# Editing a minibinder against a Legionella transcriptional regulator

The target was a transcriptional regulator from Legionella pneumophila, or possibly one domain of it.

Target sequence: MNNLKEIQENRKVFFLLKEEQLVQQLIIKSLLKEHYMIEELAQIIGSQVATILSVQKGKSKLEQHTLNNLIHLFYQVNN

Starting binder: SRERRRLEAQLRFIEALLDLLAELPGADPADIAEGRRMVRRIRRSRDRRRAMRAFERHIRRLFRKLGLSDSFADYFLRILRELQ

All structures and outcomes here were computed rather than measured, with each effect judged by comparing the scores of predicted interfaces.

## Ala16Val

The first edit replaced Ala16, in helix 1 of a starting binder that had no reliable placement on the target. The variant was superior by the score and became the parent. Val16 lay against target Leu26 and Lys29, where its larger nonpolar side chain probably helped to seat the helix.

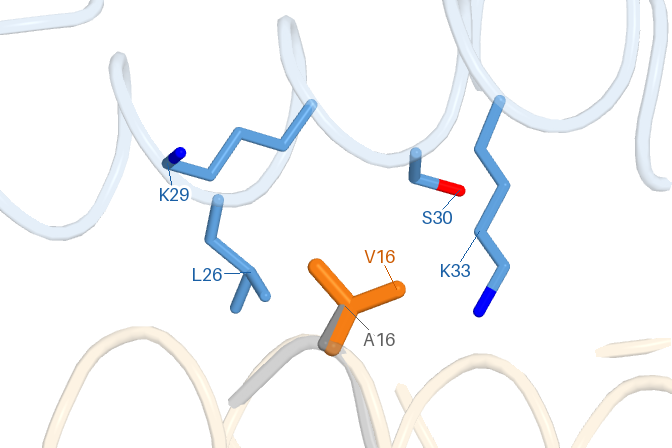
Ala16Val is shown with the old side chain in gray, the new one in orange, and target Leu26, Lys29, Ser30 and Lys33 in blue. In every panel, a dashed line is a polar contact in that particular model; the discussion ignores those that don't recur across predictions.

## Ala30Gly and Glu34Arg

Binder residues Ala30 and Glu34, both in helix 2, made no consistent contact with the target. Editing them together left the score essentially unchanged, and the parent was kept. Neither replacement engaged the target, suggesting that these positions lay outside the interface.

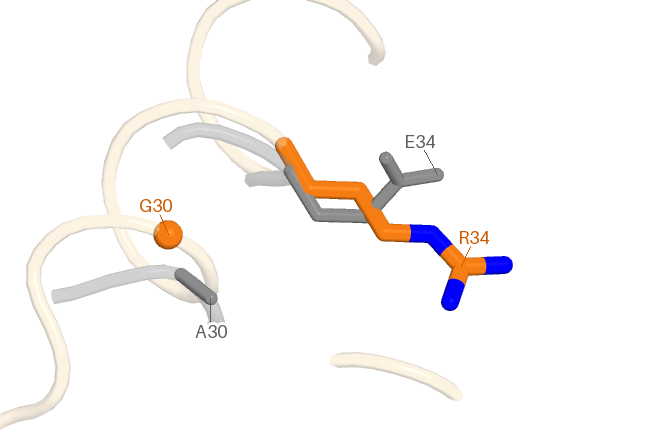
Ala30Gly and Glu34Arg are shown with no target residue near enough to draw.

## Arg78Asp

In binder helix 4, Arg78 rested on target Ile7. Substituting aspartate was expected to reduce affinity, so the edit was dropped. The variant could not be placed reliably, perhaps because a short acid lacked arginine's long nonpolar stem for covering isoleucine.

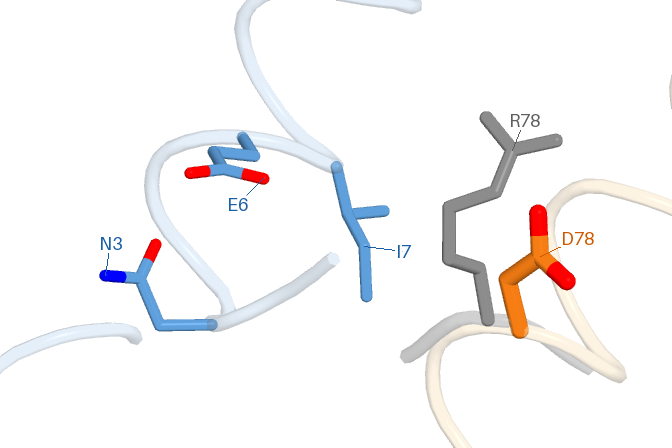
Arg78Asp is shown near target Asn3, Glu6 and Ile7.

## Tyr75Glu and Glu82Arg

Two edits were made in helix 4, where binder Tyr75 lay against target Phe15 and Val23, and binder Glu82 grazed target Ile7, Tyr75 and Asn78. The pair proved far inferior by the score and was discarded. No dependable binding arrangement emerged. Placing a charge against two hydrophobic residues was a plausible cause, although the edits were not separated.

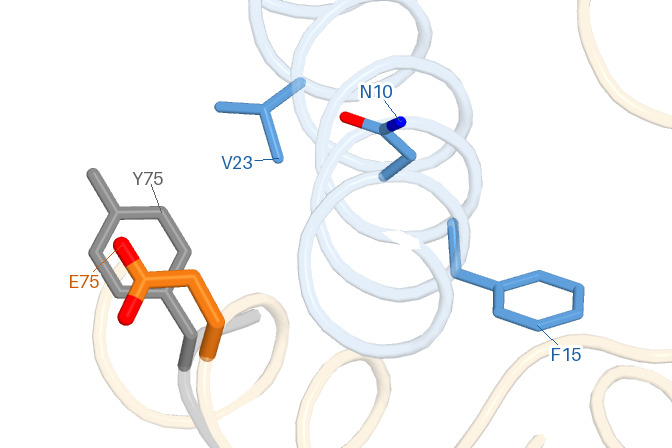
Tyr75Glu is shown near target Asn10, Phe15 and Val23.

## Tyr75His

Binder Tyr75, the partner of target Phe15 and Val23, was then edited alone. Histidine was expected to reduce affinity greatly, and the parent stood. The variant's position on the target was uncertain. A ring alone was apparently not enough, and histidine may have been too polar for this patch.

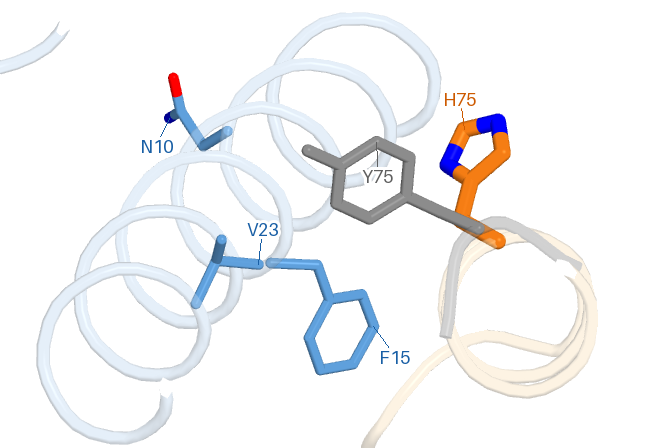
Tyr75His is shown near target Asn10, Phe15 and Val23.

## Leu17Ile

Leu17, in binder helix 1, contacted target Leu26. By the score, the isoleucine variant was far inferior, and it was set aside. It had no reliable docking position. Since the two side chains are isomers, shape probably mattered: isoleucine branches nearer the backbone and may have fitted the helix or the contact poorly.

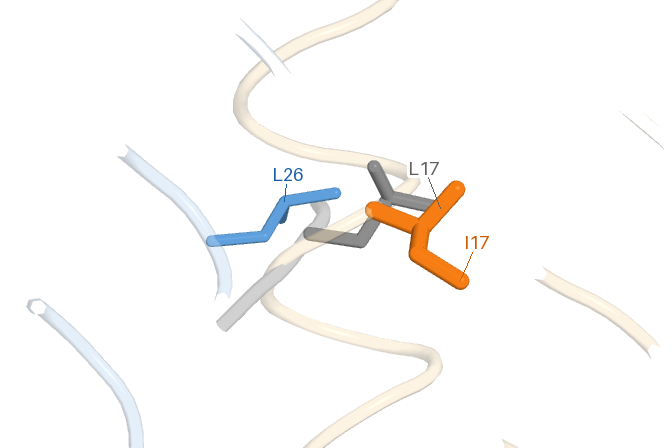
Leu17Ile is shown beside target Leu26.

## Ser69Glu

Binder loop residue Ser69 formed hydrogen bonds to target Glu19, including one involving backbone. Glutamate here was expected to reduce affinity sharply and was not kept. The complex became uncertain, probably because the edit removed a hydroxyl donor and brought two negative charges together.

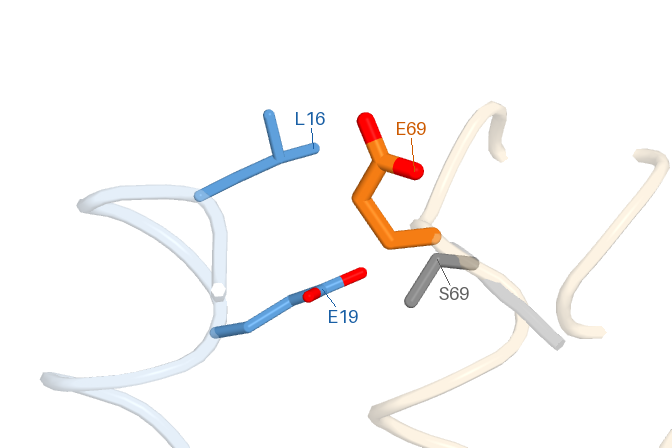
Ser69Glu, overlaid on the parent's pose, is shown near target Leu16 and Glu19.

## Tyr75Leu and Glu82Ser

This variant edited binder Tyr75, which covered target Phe15 and Val23, and binder Glu82, which brushed target Ile7, Tyr75 and Asn78. It was far superior by the score, and both edits entered the parent. Leu75 retained only the Phe15 contact, Ser82 had no consistent partner, and binder Phe72 lost touch with Val23. These contacts did not explain the gain, and neither edit could be credited alone. Leucine's tolerance, unlike histidine's, was at least consistent with a preference for nonpolar side chains.

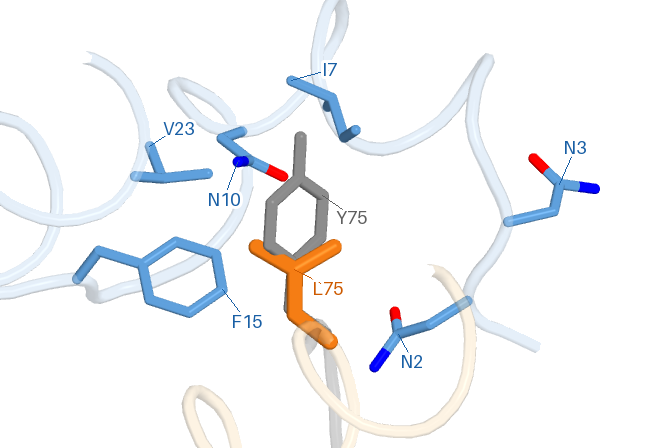
Tyr75Leu is shown with target residues including Ile7, Asn10, Phe15 and Val23.

## Leu24Glu

Leu24, in a binder loop, leaned on target Leu22. The change to glutamate was expected to enhance affinity and was carried forward. Glu24 formed a salt bridge with target Lys18, while that lysine lost its packing with binder Leu68 and a backbone hydrogen bond with binder Leu66. The new charge pair presumably outweighed the losses.

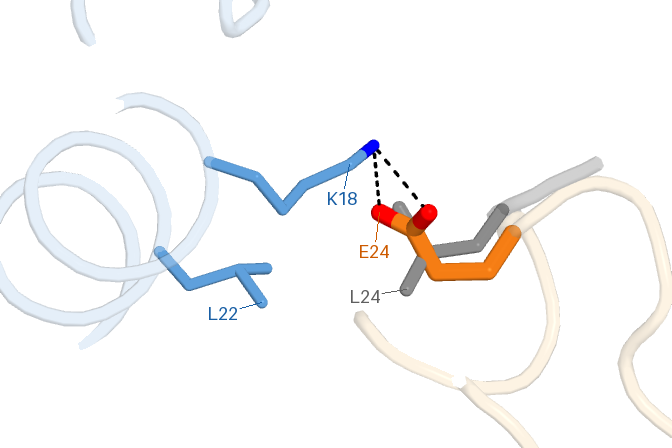
Leu24Glu is shown near target Lys18 and Leu22.

## Ser71Tyr and Gln84Tyr

Ser71, in binder helix 4, lightly touched target Val13 and Phe15. The binder's terminal Gln84 shared a backbone-to-backbone hydrogen bond with target Asn78 and rested on Asn79. Tyrosine at both positions was far inferior by the score, and the parent remained. Neither ring found a stable contact, and binder Leu75 shifted from target Phe15 to Val23. Losing the terminal attachment may have hurt, but either edit could have been responsible.

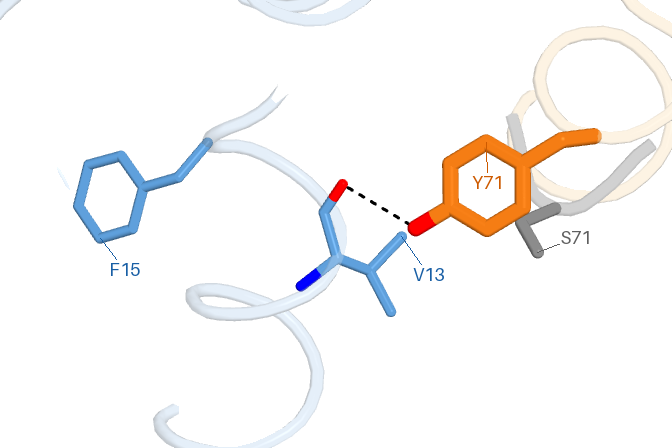
Ser71Tyr is shown near target Val13 and Phe15.

## Ser82Asn

In this parent, binder Ser82 just reached target Asn78 and Asn79. Asparagine was expected to reduce affinity substantially and was rejected. It made the same faint contacts as serine, leaving the large drop unexplained.

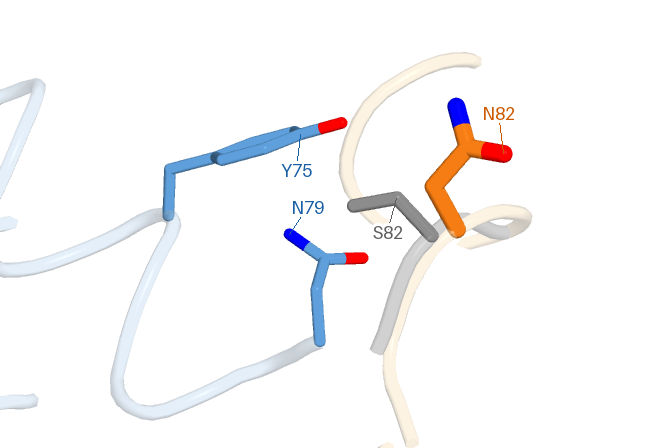
Ser82Asn is shown near target Tyr75 and Asn79.

## Val16Lys

Binder Val16 sat against target Leu26 and Lys29. With lysine in its place, the design was far inferior by the score, so valine stayed. The variant had no dependable placement. A positive charge was probably unwelcome beside both a leucine and another lysine.

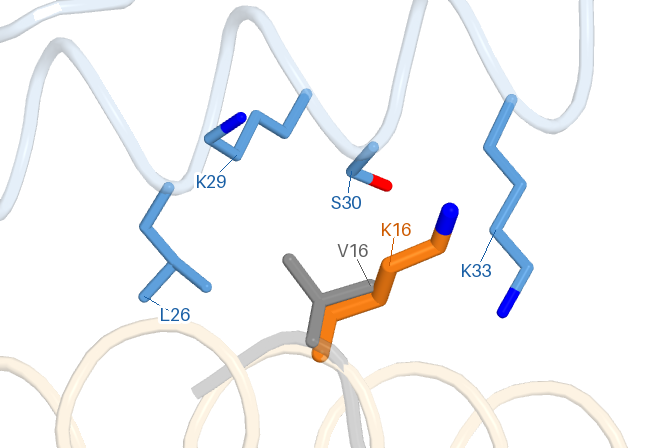
Val16Lys, overlaid on the parent's pose, is shown near target Leu26, Lys29, Ser30 and Lys33.

## Leu68Gly

Binder loop residue Leu68 nestled against target Leu22. Removing its side chain was expected to reduce affinity severely, and the edit was abandoned. The binder no longer docked reliably, likely because glycine gave up a hydrophobic contact and loosened the loop next to Ser69.

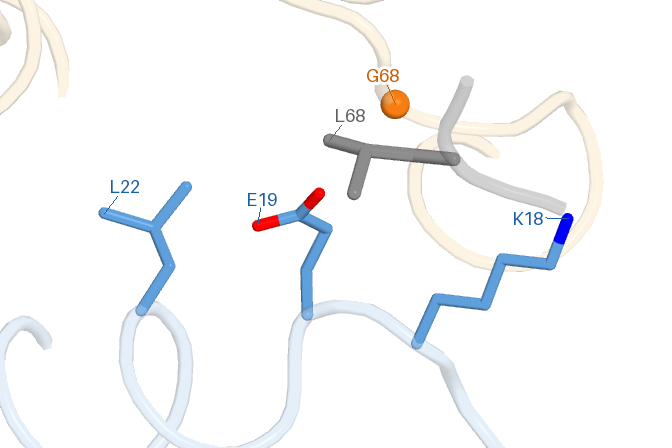
Leu68Gly is shown near target Lys18, Glu19 and Leu22.

## Leu83Arg

Near the binder's C-terminus, loop residue Leu83 contacted target Phe74 and Asn78. Arginine scored about level with it, leaving the parent in place. Arg83 kept both contacts and added a salt bridge to target Glu34 and a hydrogen bond to Asn78. The cost of stripping water from these polar groups may have offset their benefit.

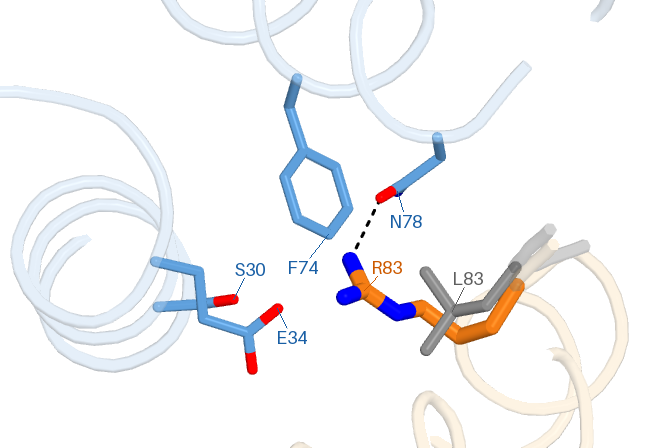
Leu83Arg is shown near target Ser30, Glu34, Phe74 and Asn78.

## Leu83Ile

The same Leu83, lying on target Phe74 and Asn78, was next changed to isoleucine. This variant was superior by the score and became the parent. Ile83 kept both partners, and binder Ser82 now packed against target Tyr75. The different branching may have let this end of the binder settle more closely.

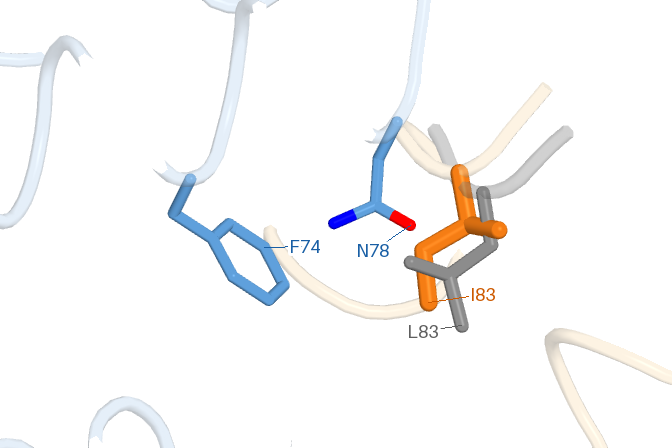
Leu83Ile is shown beside target Phe74 and Asn78.

## His58Phe

His58, in binder helix 3, had no regular partner on the target. Phenylalanine was expected to leave affinity about the same and was not adopted. It also made no lasting contact, which probably explained the neutral result.

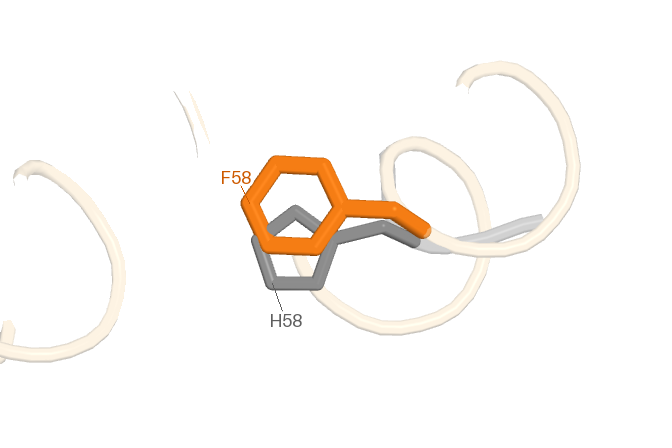
His58Phe is shown with no target residue near enough to draw.

## The resulting design

The best design carried Ala16Val, Leu24Glu, Tyr75Leu, Glu82Ser and Leu83Ile. It was far superior to the start by the score, and its interface was predicted with confidence.

Final binder: SRERRRLEAQLRFIEVLLDLLAEEPGADPADIAEGRRMVRRIRRSRDRRRAMRAFERHIRRLFRKLGLSDSFADLFLRILRSIQ

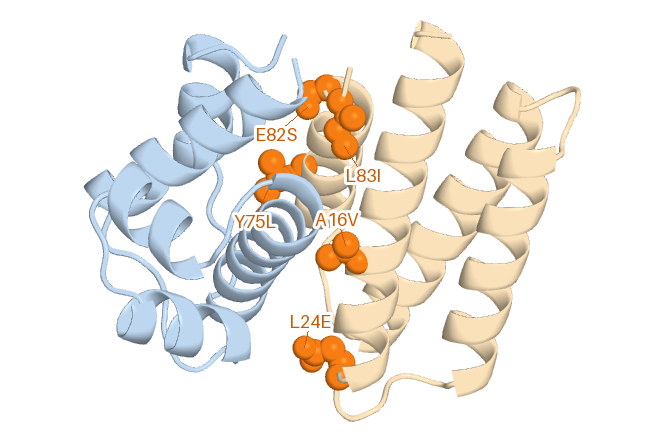
The final complex is shown with the target in pale blue, the binder in pale orange, and side chains differing from the start as orange spheres.

## What the predictions favored

The predictions favored a hydrophobic core built from binder helices 1 and 4 and nearby loops. Binder Phe13, Val16, Leu17, Leu20 and Phe76 gathered around target Leu26. Binder Leu68 and Phe72 covered target Leu22, binder Leu75 met target Phe15, and binder Phe13, Ile79 and Ile83 contacted target Phe74. Shape mattered, with leucine preferred at binder position 17 and isoleucine at 83.

Polar contacts completed the modelled interface. Binder Glu24 paired with target Lys18, binder Arg12 with target Glu34, and binder Ser69 with target Glu19, while the backbone of binder Gln84 held target Asn78. Several contacts, including those of Arg12 and the phenylalanines, were never tested by editing.

On the binder, the predictions argued against lysine at 16, glycine at 68, an acid at 69 or 78, a polar replacement such as histidine at 75, asparagine in place of Ser82, and paired tyrosines at 71 and 84. The edits in helices 2 and 3 offered no predicted gain, and an added salt bridge did not guarantee one.